The binder covers a patch of a DUF302 domain-containing protein from Acetatifactor, made of loops, short helices and the edge of a sheet. Aromatic and aliphatic side chains lie there among polar and charged ones.

Target: MDRLAENQYKLDININQMKKVGFKFDHELEEYVYKFPVYKYNGIPLIFCKLGIDEDTKRIWFNVCDSNNILYSPYYYKEFGKNRIIPQIEKEILKVLNKLKATKVN

Starting binder, a nanobody: QVQLQESGGGLVQAGGSLRLSCAASGTIFNYDPMGWYRQAPGKERELVASIFRDDIIDYADSVKGRFTISRDNAKNTVYLQMNSLKPEDTAVYYCAVLRIIDQAEGKFEAYWGQGTQVTVSS

This is the structural model for those sequences.
């Protein structure tokens, strides 16, 4: 099964709409992002997704990272990504894409 | 750039224990995931346990409660404590690390050890 990848979804909303649904300005990335946990252990969120929208194409990009913005590299490297955490991460990302009413680009 | 050397394999009776070690040459950060994989004859290599930062640990369902992964950052070494061993655990066990080369460019490199044989007799 193919892993969720960037640029497979679109969300055509402006900055005012972004703020309304919960996007916040990220000073490190200098972009508006929707940040949400994608993996918790004993109630403590350990892995996050930072989701943004490309201004020109309206396509969604995202990063899967820890609390220090270090990428969770098994998500990005296929041979390491057959762990049991990845399906949970993808499930949470899909929930948010659906909540935001993003549409798949095909 | 990174070389991995496994040790601690061998022959053991069912119900017994083994401790695998994997020493890495070079610098490994706690955010470089390390893991143990195994491959039995005629089967695909499968994840047994992995560790990312000392607090994000994953186990295959077949080993939960019996195996424990840990790392000693001072020794640049990852361990797999294997208890209550079963004949189904018989395999070549490989240590692996996934290094972040360039996070902004999404460049990673995987390094694999040569493997150590674990044989569990009934």
């Amino acid at each position: 099964m193919d892993r969720l990848a960037e640029n497979q979804y679109k969300l055509d909303i402006n900055i005012n709409q972004m703020k309304k649904v919960g996007f916040k300005f990220d000073h490190e990335l200098e972009e508006y992002v929707y940040k949400f946990p994608v993996y918790k252990y004993n109630g403590i969120p350990l892995i996050f997704c930072k989701l943004g929208i490309d201004e020109d194409t309206k396509r969604i990009w995202f990063n899967v990272c820890d609390s220090n913005n270090i990428l969770y590299s098994p998500y990005y490297y296929k041979e390491f990504g057959k762990n049991r955490i990845i399906p949970q991460i993808e499930k949470e990302i899909l929930k948010v894409l659906n909540k935001l009413k993003a549409t798949k680009v095909n | 750039q990174v070389q991995l050397q496994e040790s601690g394999g061998g022959l053991v009776q069912a119900g017994g224990s083994l401790r695998l070690s994997c020493a890495a040459s070079g610098t490994i950060f706690n955010y470089d995931p390390m893991g143990w994989y195994r491959q039995a004859p005629g089967k695909e290599r499968e994840l047994v346990a992995s560790i990312f930062r000392d607090d994000i640990i994953d186990y295959a369902d077949s080993v939960k409660g019996r195996f424990t992964i840990s790392r000693d950052n001072a020794k640049n070494t990852v361990y797999l404590q294997m208890n209550s061993l079963k004949p189904e655990d018989t395999a070549v066990y490989y240590c692996a690390v996934l290094r972040i080369i360039d996070q902004a460019e999404g460049k990673f490199e995987a390094y694999w050890g040569q493997g150590t044989q674990v044989t569990v007799s009934s």

Numbering runs sequentially along each chain, without an antibody scheme. Every structure and outcome here is computed, and none has been tested by experiment. Each variant is made from the running best and compared with it. Swapped residues always belong to the binder, and the residues they touch belong to the target.

## Variant 1

Problem: Phe52 in CDR2 packs against target Asp66 and Tyr72. Would Phe52His be worth keeping?

Solution: No, predicted binding declines. The binder docks differently, with histidine touching target Pro45 and hydrogen-bonding to its backbone. A more polar ring probably suits the original site less well.

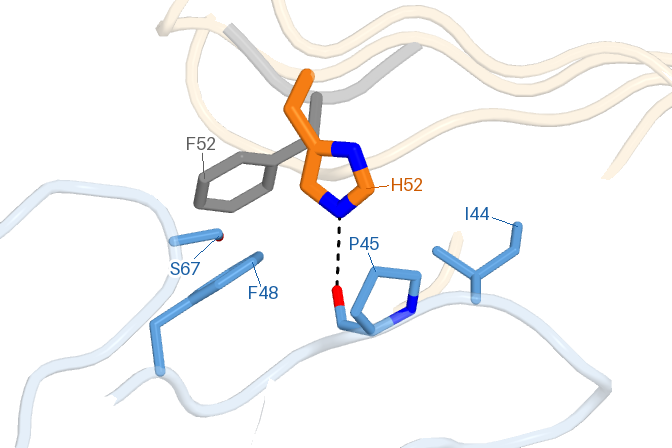
Phe52His near target Ile44, Pro45 and Phe48, with the old binder overlaid on the new pose (old side chain gray, new orange, target blue). These views use one predicted model apiece and draw its polar contacts as dashes; only those that persist from model to model count as bonds in the text.

## Variant 2

Problem: Val97 in CDR3 grazes target Phe80. Is Val97Ile expected to enhance or reduce affinity?

Solution: It is expected to reduce it sharply. No reliable pose emerges, and so faint a contact does not explain why.

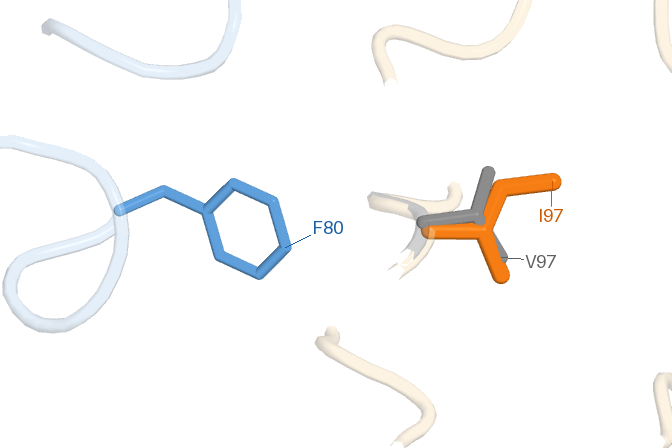
Val97Ile beside target Phe80, overlaid on the earlier pose.

## Variant 3

Problem: In CDR2, Asp55 brushes target Leu46, and Ile56 packs against Leu46 and Ile47. Phe108 in CDR3 meets Ser73 and Tyr76. How do Asp55Glu, Ile56Leu and Phe108Met together affect binding?

Solution: Unfavourably: predicted binding suffers greatly, with no dependable pose. Two packing residues change shape at once, but no single swap can be blamed.

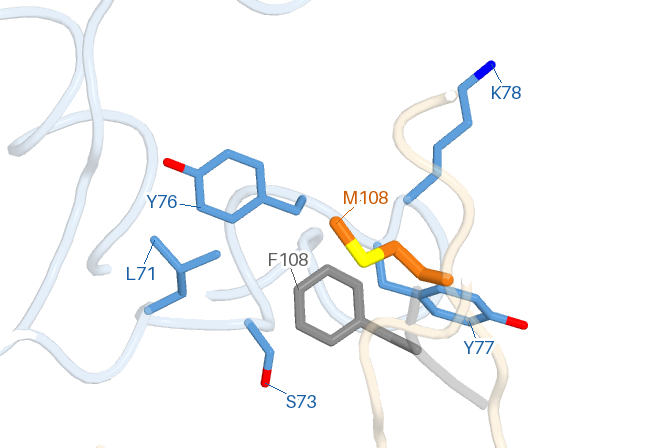
Phe108Met near target Leu71, Ser73 and Tyr76, overlaid on the earlier pose.

## Variant 4

Problem: Arg53 in CDR2 forms a salt bridge with target Asp66 and a hydrogen bond with Ser67. In CDR3, Val97 grazes Phe80, while Leu98 contacts Ser73, Tyr77 and Phe80. Would Arg53Lys, Val97Tyr and Leu98Phe be worth adopting?

Solution: No, predicted binding falls steeply, and docking becomes uncertain. Two new rings may crowd the interface, though the swaps cannot be separated.

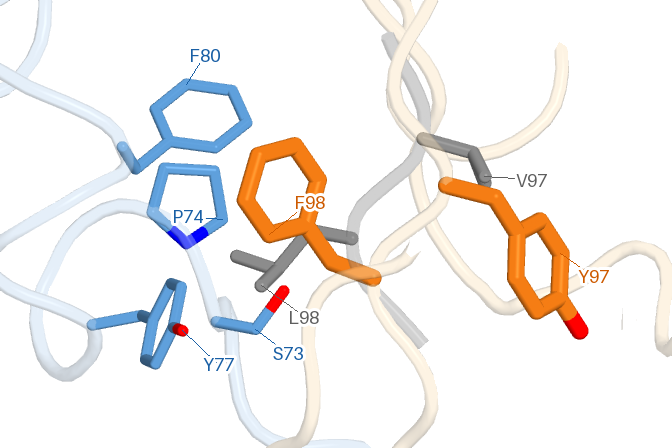
Leu98Phe and Val97Tyr with target Ser73, Pro74, Tyr77 and Phe80.

## Variant 5

Problem: Pro33 in CDR1 rests on target Pro74. Should Pro33Thr raise or lower affinity?

Solution: It is expected to raise it, and this becomes the running best. Threonine keeps Pro74, reaches Phe80 and hydrogen-bonds to Ser73, so it probably helps by adding a hydroxyl while still packing. Binder Tyr37 also gains a hydrogen bond to the target's Phe80 backbone, and binder Ile56 reaches target Tyr72.

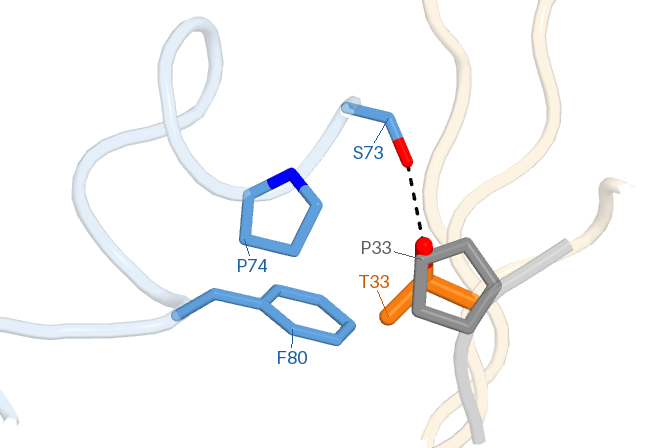
Pro33Thr with target Ser73, Pro74 and Phe80.

## Variant 6

Problem: Ile56 now lies against target Leu46, Ile47 and Tyr72. What is the effect of Ile56Thr?

Solution: Predicted binding suffers badly, and no convincing pose remains. Threonine keeps the branching but is smaller and polar, likely a poor match for this hydrophobic cluster.

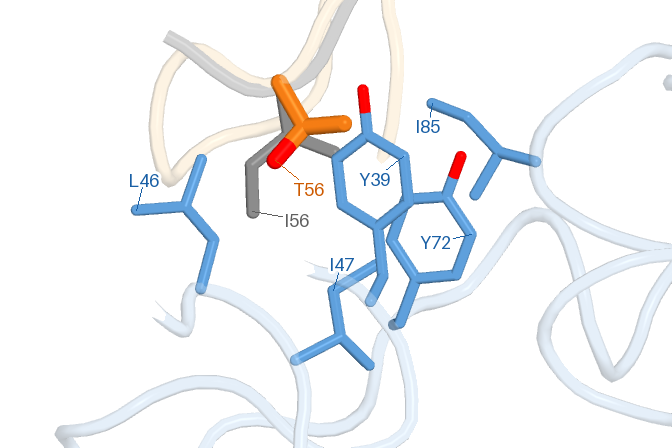
Ile56Thr near target Leu46, Ile47 and Tyr72, overlaid on the earlier pose.

## Variant 7

Problem: Arg53 pairs with target Asp66. Would Arg53Asn be worth keeping?

Solution: No, modelled binding declines. Neutral asparagine still hydrogen-bonds to Asp66, which suggests the lost charge pairing matters. Binder Asp55 settles against target Leu46, while binder Tyr37 loses a hydrogen bond to the target's Glu79 backbone.

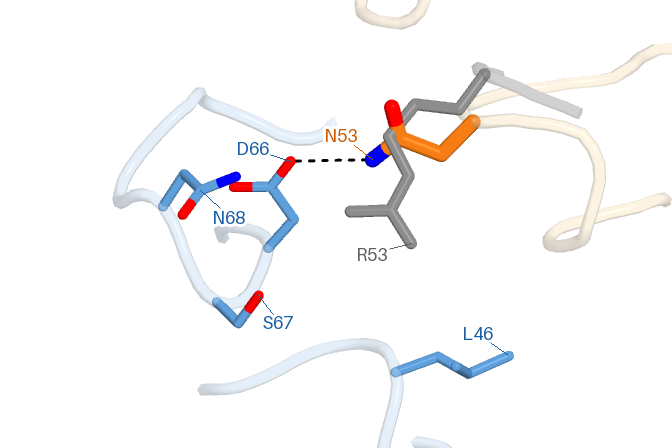
Arg53Asn with target Asp66, Ser67 and Asn68.

## Variant 8

Problem: Phe52 currently touches target Asp66, Ile70 and Tyr72. Is Phe52Asn expected to strengthen or weaken binding?

Solution: It is expected to weaken it greatly, leaving no trustworthy pose. Taken with histidine, this suggests the site prefers a large nonpolar side chain.

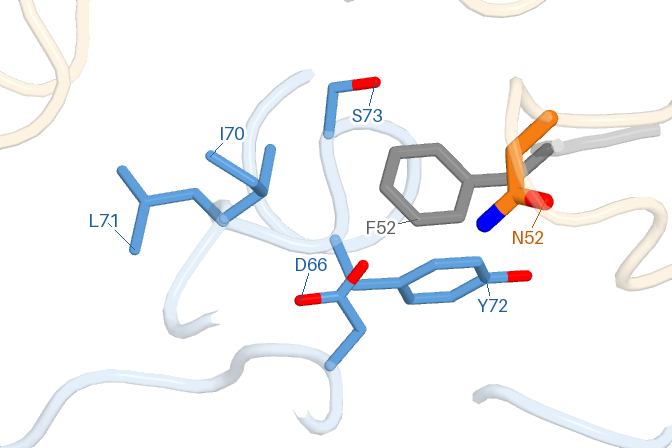
Phe52Asn near target Asp66, Ile70 and Tyr72, overlaid on the earlier pose.

## Variant 9

Problem: Leu98 sits among target Ser73, Tyr77 and Phe80. How does Leu98Pro affect binding?

Solution: Very unfavourably, by prediction, and the binder finds no clear placement. Proline shortens the side chain and removes a backbone NH, so both packing and CDR3 shape may suffer.

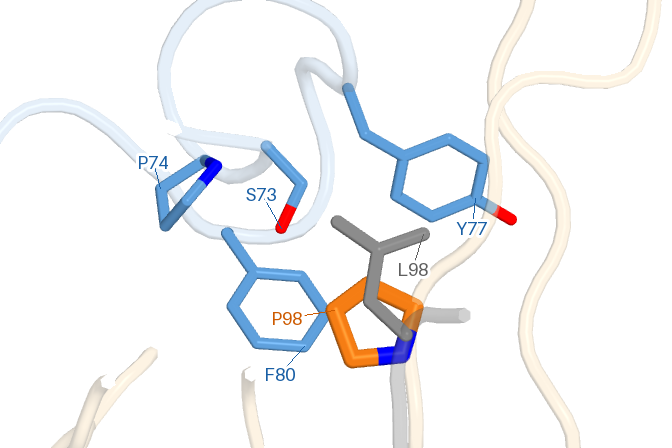
Leu98Pro near target Ser73, Tyr77 and Phe80, overlaid on the earlier pose.

## Variant 10

Problem: Phe108 packs against target Leu71, Ser73 and Tyr76. Would Phe108Val be worth adopting?

Solution: Yes, predicted binding improves, and the swap is carried forward. Valine retains Ser73 and Tyr76, and binder Leu98 reaches target Pro74. A compact side chain may let CDR3 sit better. Contacts alone do not settle it, since binder Thr33, Tyr37 and Leu47 lose links to target Phe80, Glu79 and Asn83, respectively.

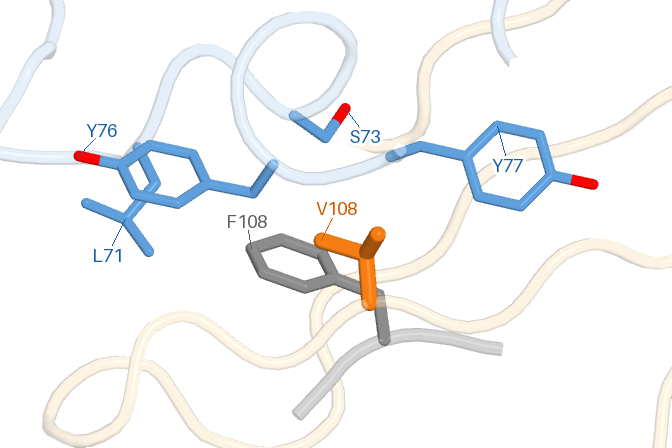
Phe108Val with target Leu71, Ser73, Tyr76 and Tyr77.

## Variant 11

Problem: Ile56 contacts target Leu46, Ile47 and Tyr72, Leu98 contacts Ser73, Pro74, Tyr77 and Phe80, and Ile100 in CDR3 contacts Leu71. Should Ile56Phe, Leu98Ile and Ile100Leu enhance or reduce affinity?

Solution: A large reduction is expected, with no reliable pose. All three remain hydrophobic, so shape probably matters, though at which position is unresolved.

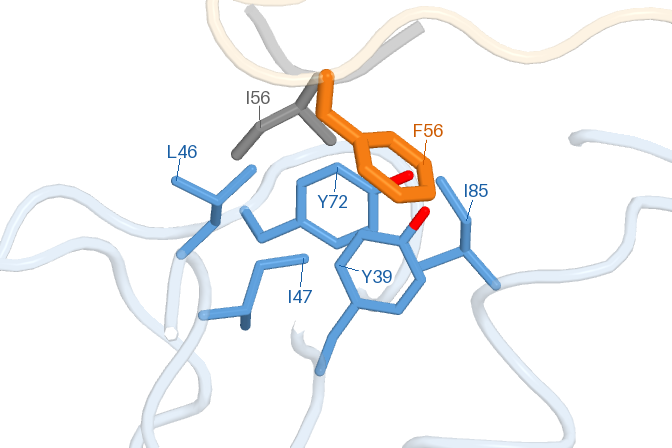
Ile56Phe near target Leu46, Ile47 and Tyr72, overlaid on the earlier pose.

## Variant 12

Problem: Asp58 in CDR2 hydrogen-bonds to the target's Arg84 backbone and packs against Arg84 and Ile85. What does Asp58Glu do to binding?

Solution: Predicted binding suffers heavily. Glutamate keeps those contacts and adds Asn83, so they do not explain the drop. The longer, more flexible side chain may fit with strain.

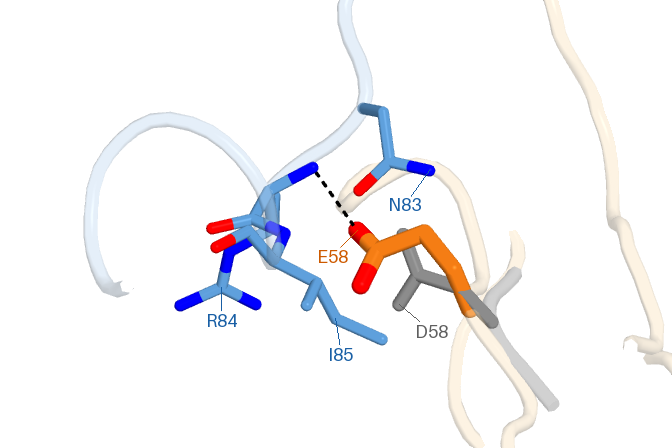
Asp58Glu with target Asn83, Arg84 and Ile85.

## Variant 13

Problem: Ile100 leans on target Leu71. Would Ile100Tyr be worth keeping?

Solution: No, computed binding declines steeply. Tyrosine keeps Leu71 and adds Tyr76, but binder Leu98 loses target Ser73 and Pro74, and binder Gln103 loses its hydrogen bond to the target's Asn69 backbone. The ring seems to displace its CDR3 neighbours.

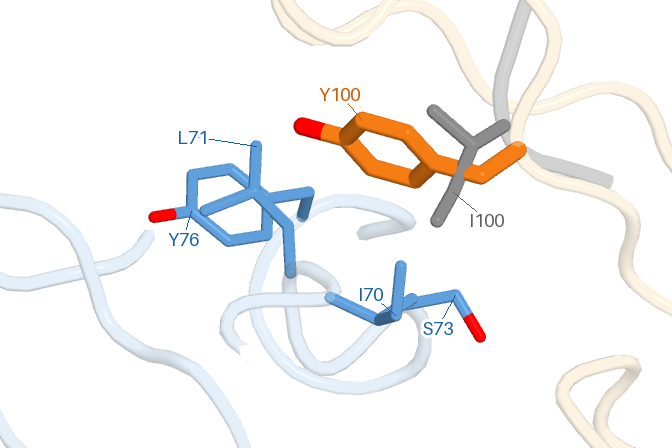
Ile100Tyr with target Leu71, Ser73 and Tyr76.

## Variant 14

Problem: Gly106 in CDR3 only skims target Leu71 and Tyr76. Is Gly106Pro expected to raise or lower affinity?

Solution: It is expected to lower it greatly, and no firm pose is found. Proline may forbid a backbone shape the loop needs.

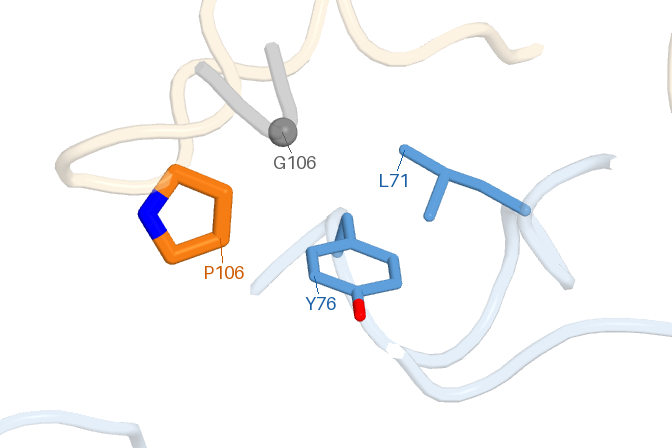
Gly106Pro near target Leu71 and Tyr76, overlaid on the earlier pose.

## Variant 15

Problem: Phe29 in CDR1 and Asp54 in CDR2 make no lasting target contact, and Gly106 skims Leu71 and Tyr76. What is the effect of Phe29Ser, Asp54Glu and Gly106Asn?

Solution: Favourable: predicted binding improves, and all three join the running best. Asn106 packs against Leu71 and Tyr76, and binder Tyr31 gains a hydrogen bond to target Asn68. Ser29 and Glu54 still lack steady contacts but could act indirectly, so credit stays with the set.

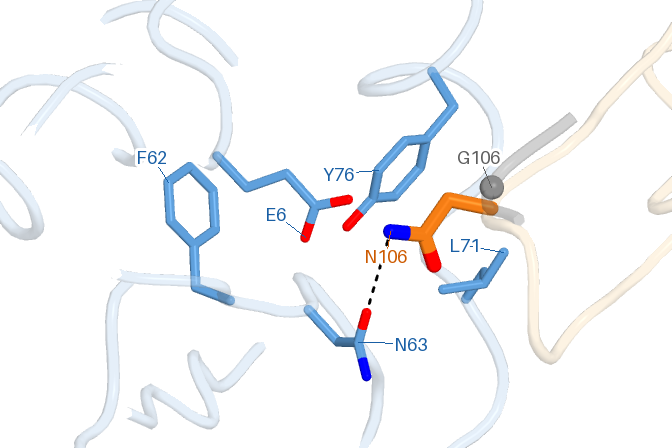
Gly106Asn with target Asn63, Leu71 and Tyr76.

## Variant 16

Problem: Asn106 now rests against target Leu71 and Tyr76. Would Asn106Ala be worth adopting?

Solution: No, predicted binding drops sharply, with no dependable pose. Size alone cannot explain this, since glycine docks. Glycine and asparagine both adopt unusual turn conformations more readily than alanine or proline, which may matter here.

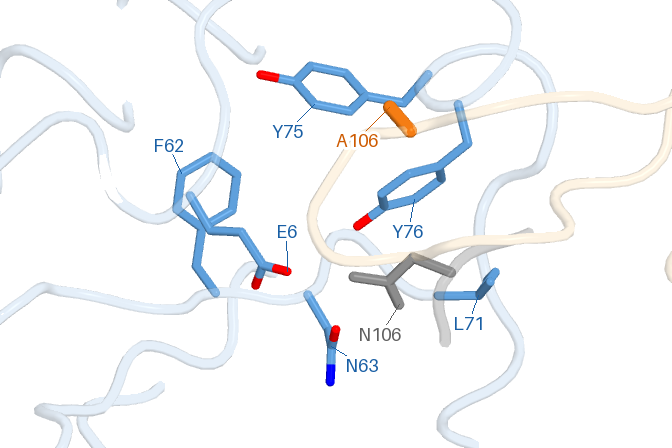
Asn106Ala near target Leu71 and Tyr76, overlaid on the earlier pose.

## Variant 17

Problem: Ser50 in CDR2 touches target Phe80. Should Ser50Thr enhance or reduce affinity?

Solution: It is expected to do neither, so serine stays. Threonine makes the same contact, and its extra methyl apparently fits without adding much.

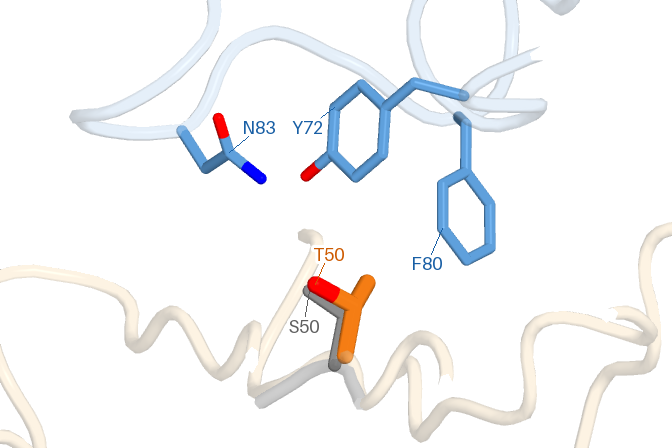
Ser50Thr with target Tyr72, Phe80 and Asn83.

## Variant 18

Problem: Tyr31 in CDR1 hydrogen-bonds to target Asp66 and Asn68 and packs against Ile70. In CDR3, Asp102 brushes Leu71, and Asn106 meets Leu71 and Tyr76. How do Tyr31Ile, Asp102Ala and Asn106Tyr affect binding?

Solution: Unfavourably: predicted binding suffers. Tyr106 keeps both partners and adds Glu6 and Asn63, while binder Arg53 and Asp58 gain packing with target Ile70 and Arg84. Ile31 and Ala102, however, make no steady contact. Losing Tyr31's interactions may outweigh the gains, but no swap is isolated.

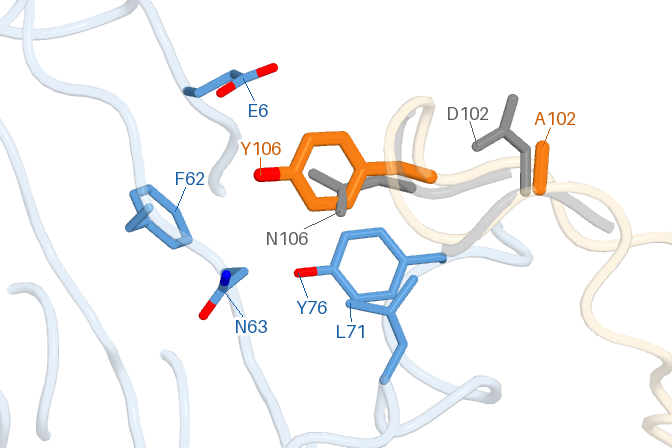
Asn106Tyr and Asp102Ala with target Glu6, Asn63, Leu71 and Tyr76.

## Variant 19

Problem: Tyr31 engages target Asp66, Asn68 and Ile70. Would Tyr31Trp be worth keeping?

Solution: Not especially; predicted binding barely changes, and tyrosine stays. Tryptophan keeps Ile70 and the Asp66 hydrogen bond but loses Asn68. Binder Arg53 gains a hydrogen bond to target Ser67, and binder Asp58 packs against target Arg84. Either ring with a hydrogen-bond donor seems to serve.

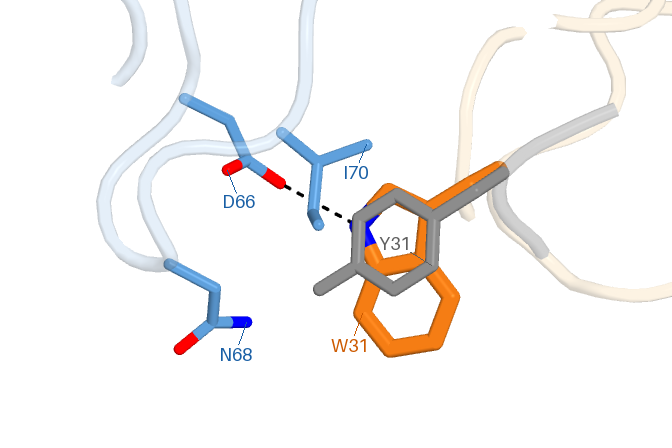
Tyr31Trp with target Asp66, Asn68 and Ile70.

## What the target wants

The best design overall is variant 15, carrying Phe29Ser, Pro33Thr, Asp54Glu, Gly106Asn and Phe108Val. It is predicted to bind far better than the start, with a confidently modelled interface.

Final binder: QVQLQESGGGLVQAGGSLRLSCAASGTISNYDTMGWYRQAPGKERELVASIFREDIIDYADSVKGRFTISRDNAKNTVYLQMNSLKPEDTAVYYCAVLRIIDQAENKVEAYWGQGTQVTVSS

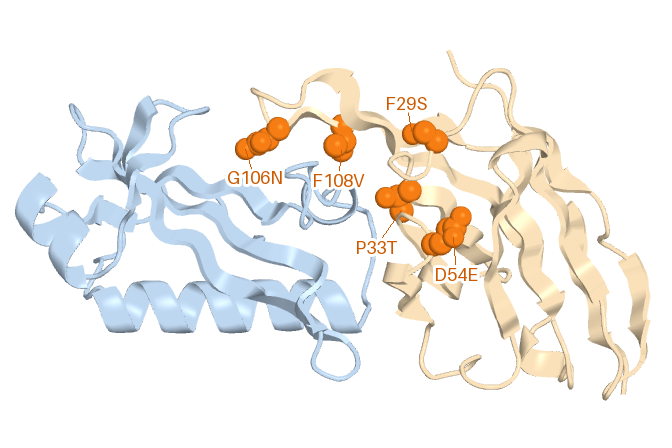
The whole final complex, target pale blue and binder pale orange, with side chains that differ from the start as orange spheres.

Against the target's stretch from Leu71 to Phe80, the predictions favour closely fitted aliphatic side chains at binder Leu98, Ile100 and Val108, a small hydroxyl at Thr33, and asparagine at 106. Binder Phe52 and Ile56 supply nonpolar cover for target Tyr72, with Ile56 extending to Leu46 and Ile47.

At the polar edges, they favour a hydrogen-bonding aromatic at binder position 31 and arginine at 53, both facing target Asp66, and a short aspartate at 58 against the target's Arg84 backbone. Binder Tyr37 and Gln103 also hydrogen-bond to target backbone, and binder Asp61 pairs with target Arg84, though these three are never varied.

The predictions argue against polar side chains at binder positions 52 and 56, extra bulk at 97 and 100, proline at 98, and proline or alanine at 106. Even a single added carbon, as in Val97Ile or Asp58Glu, can be costly in the models.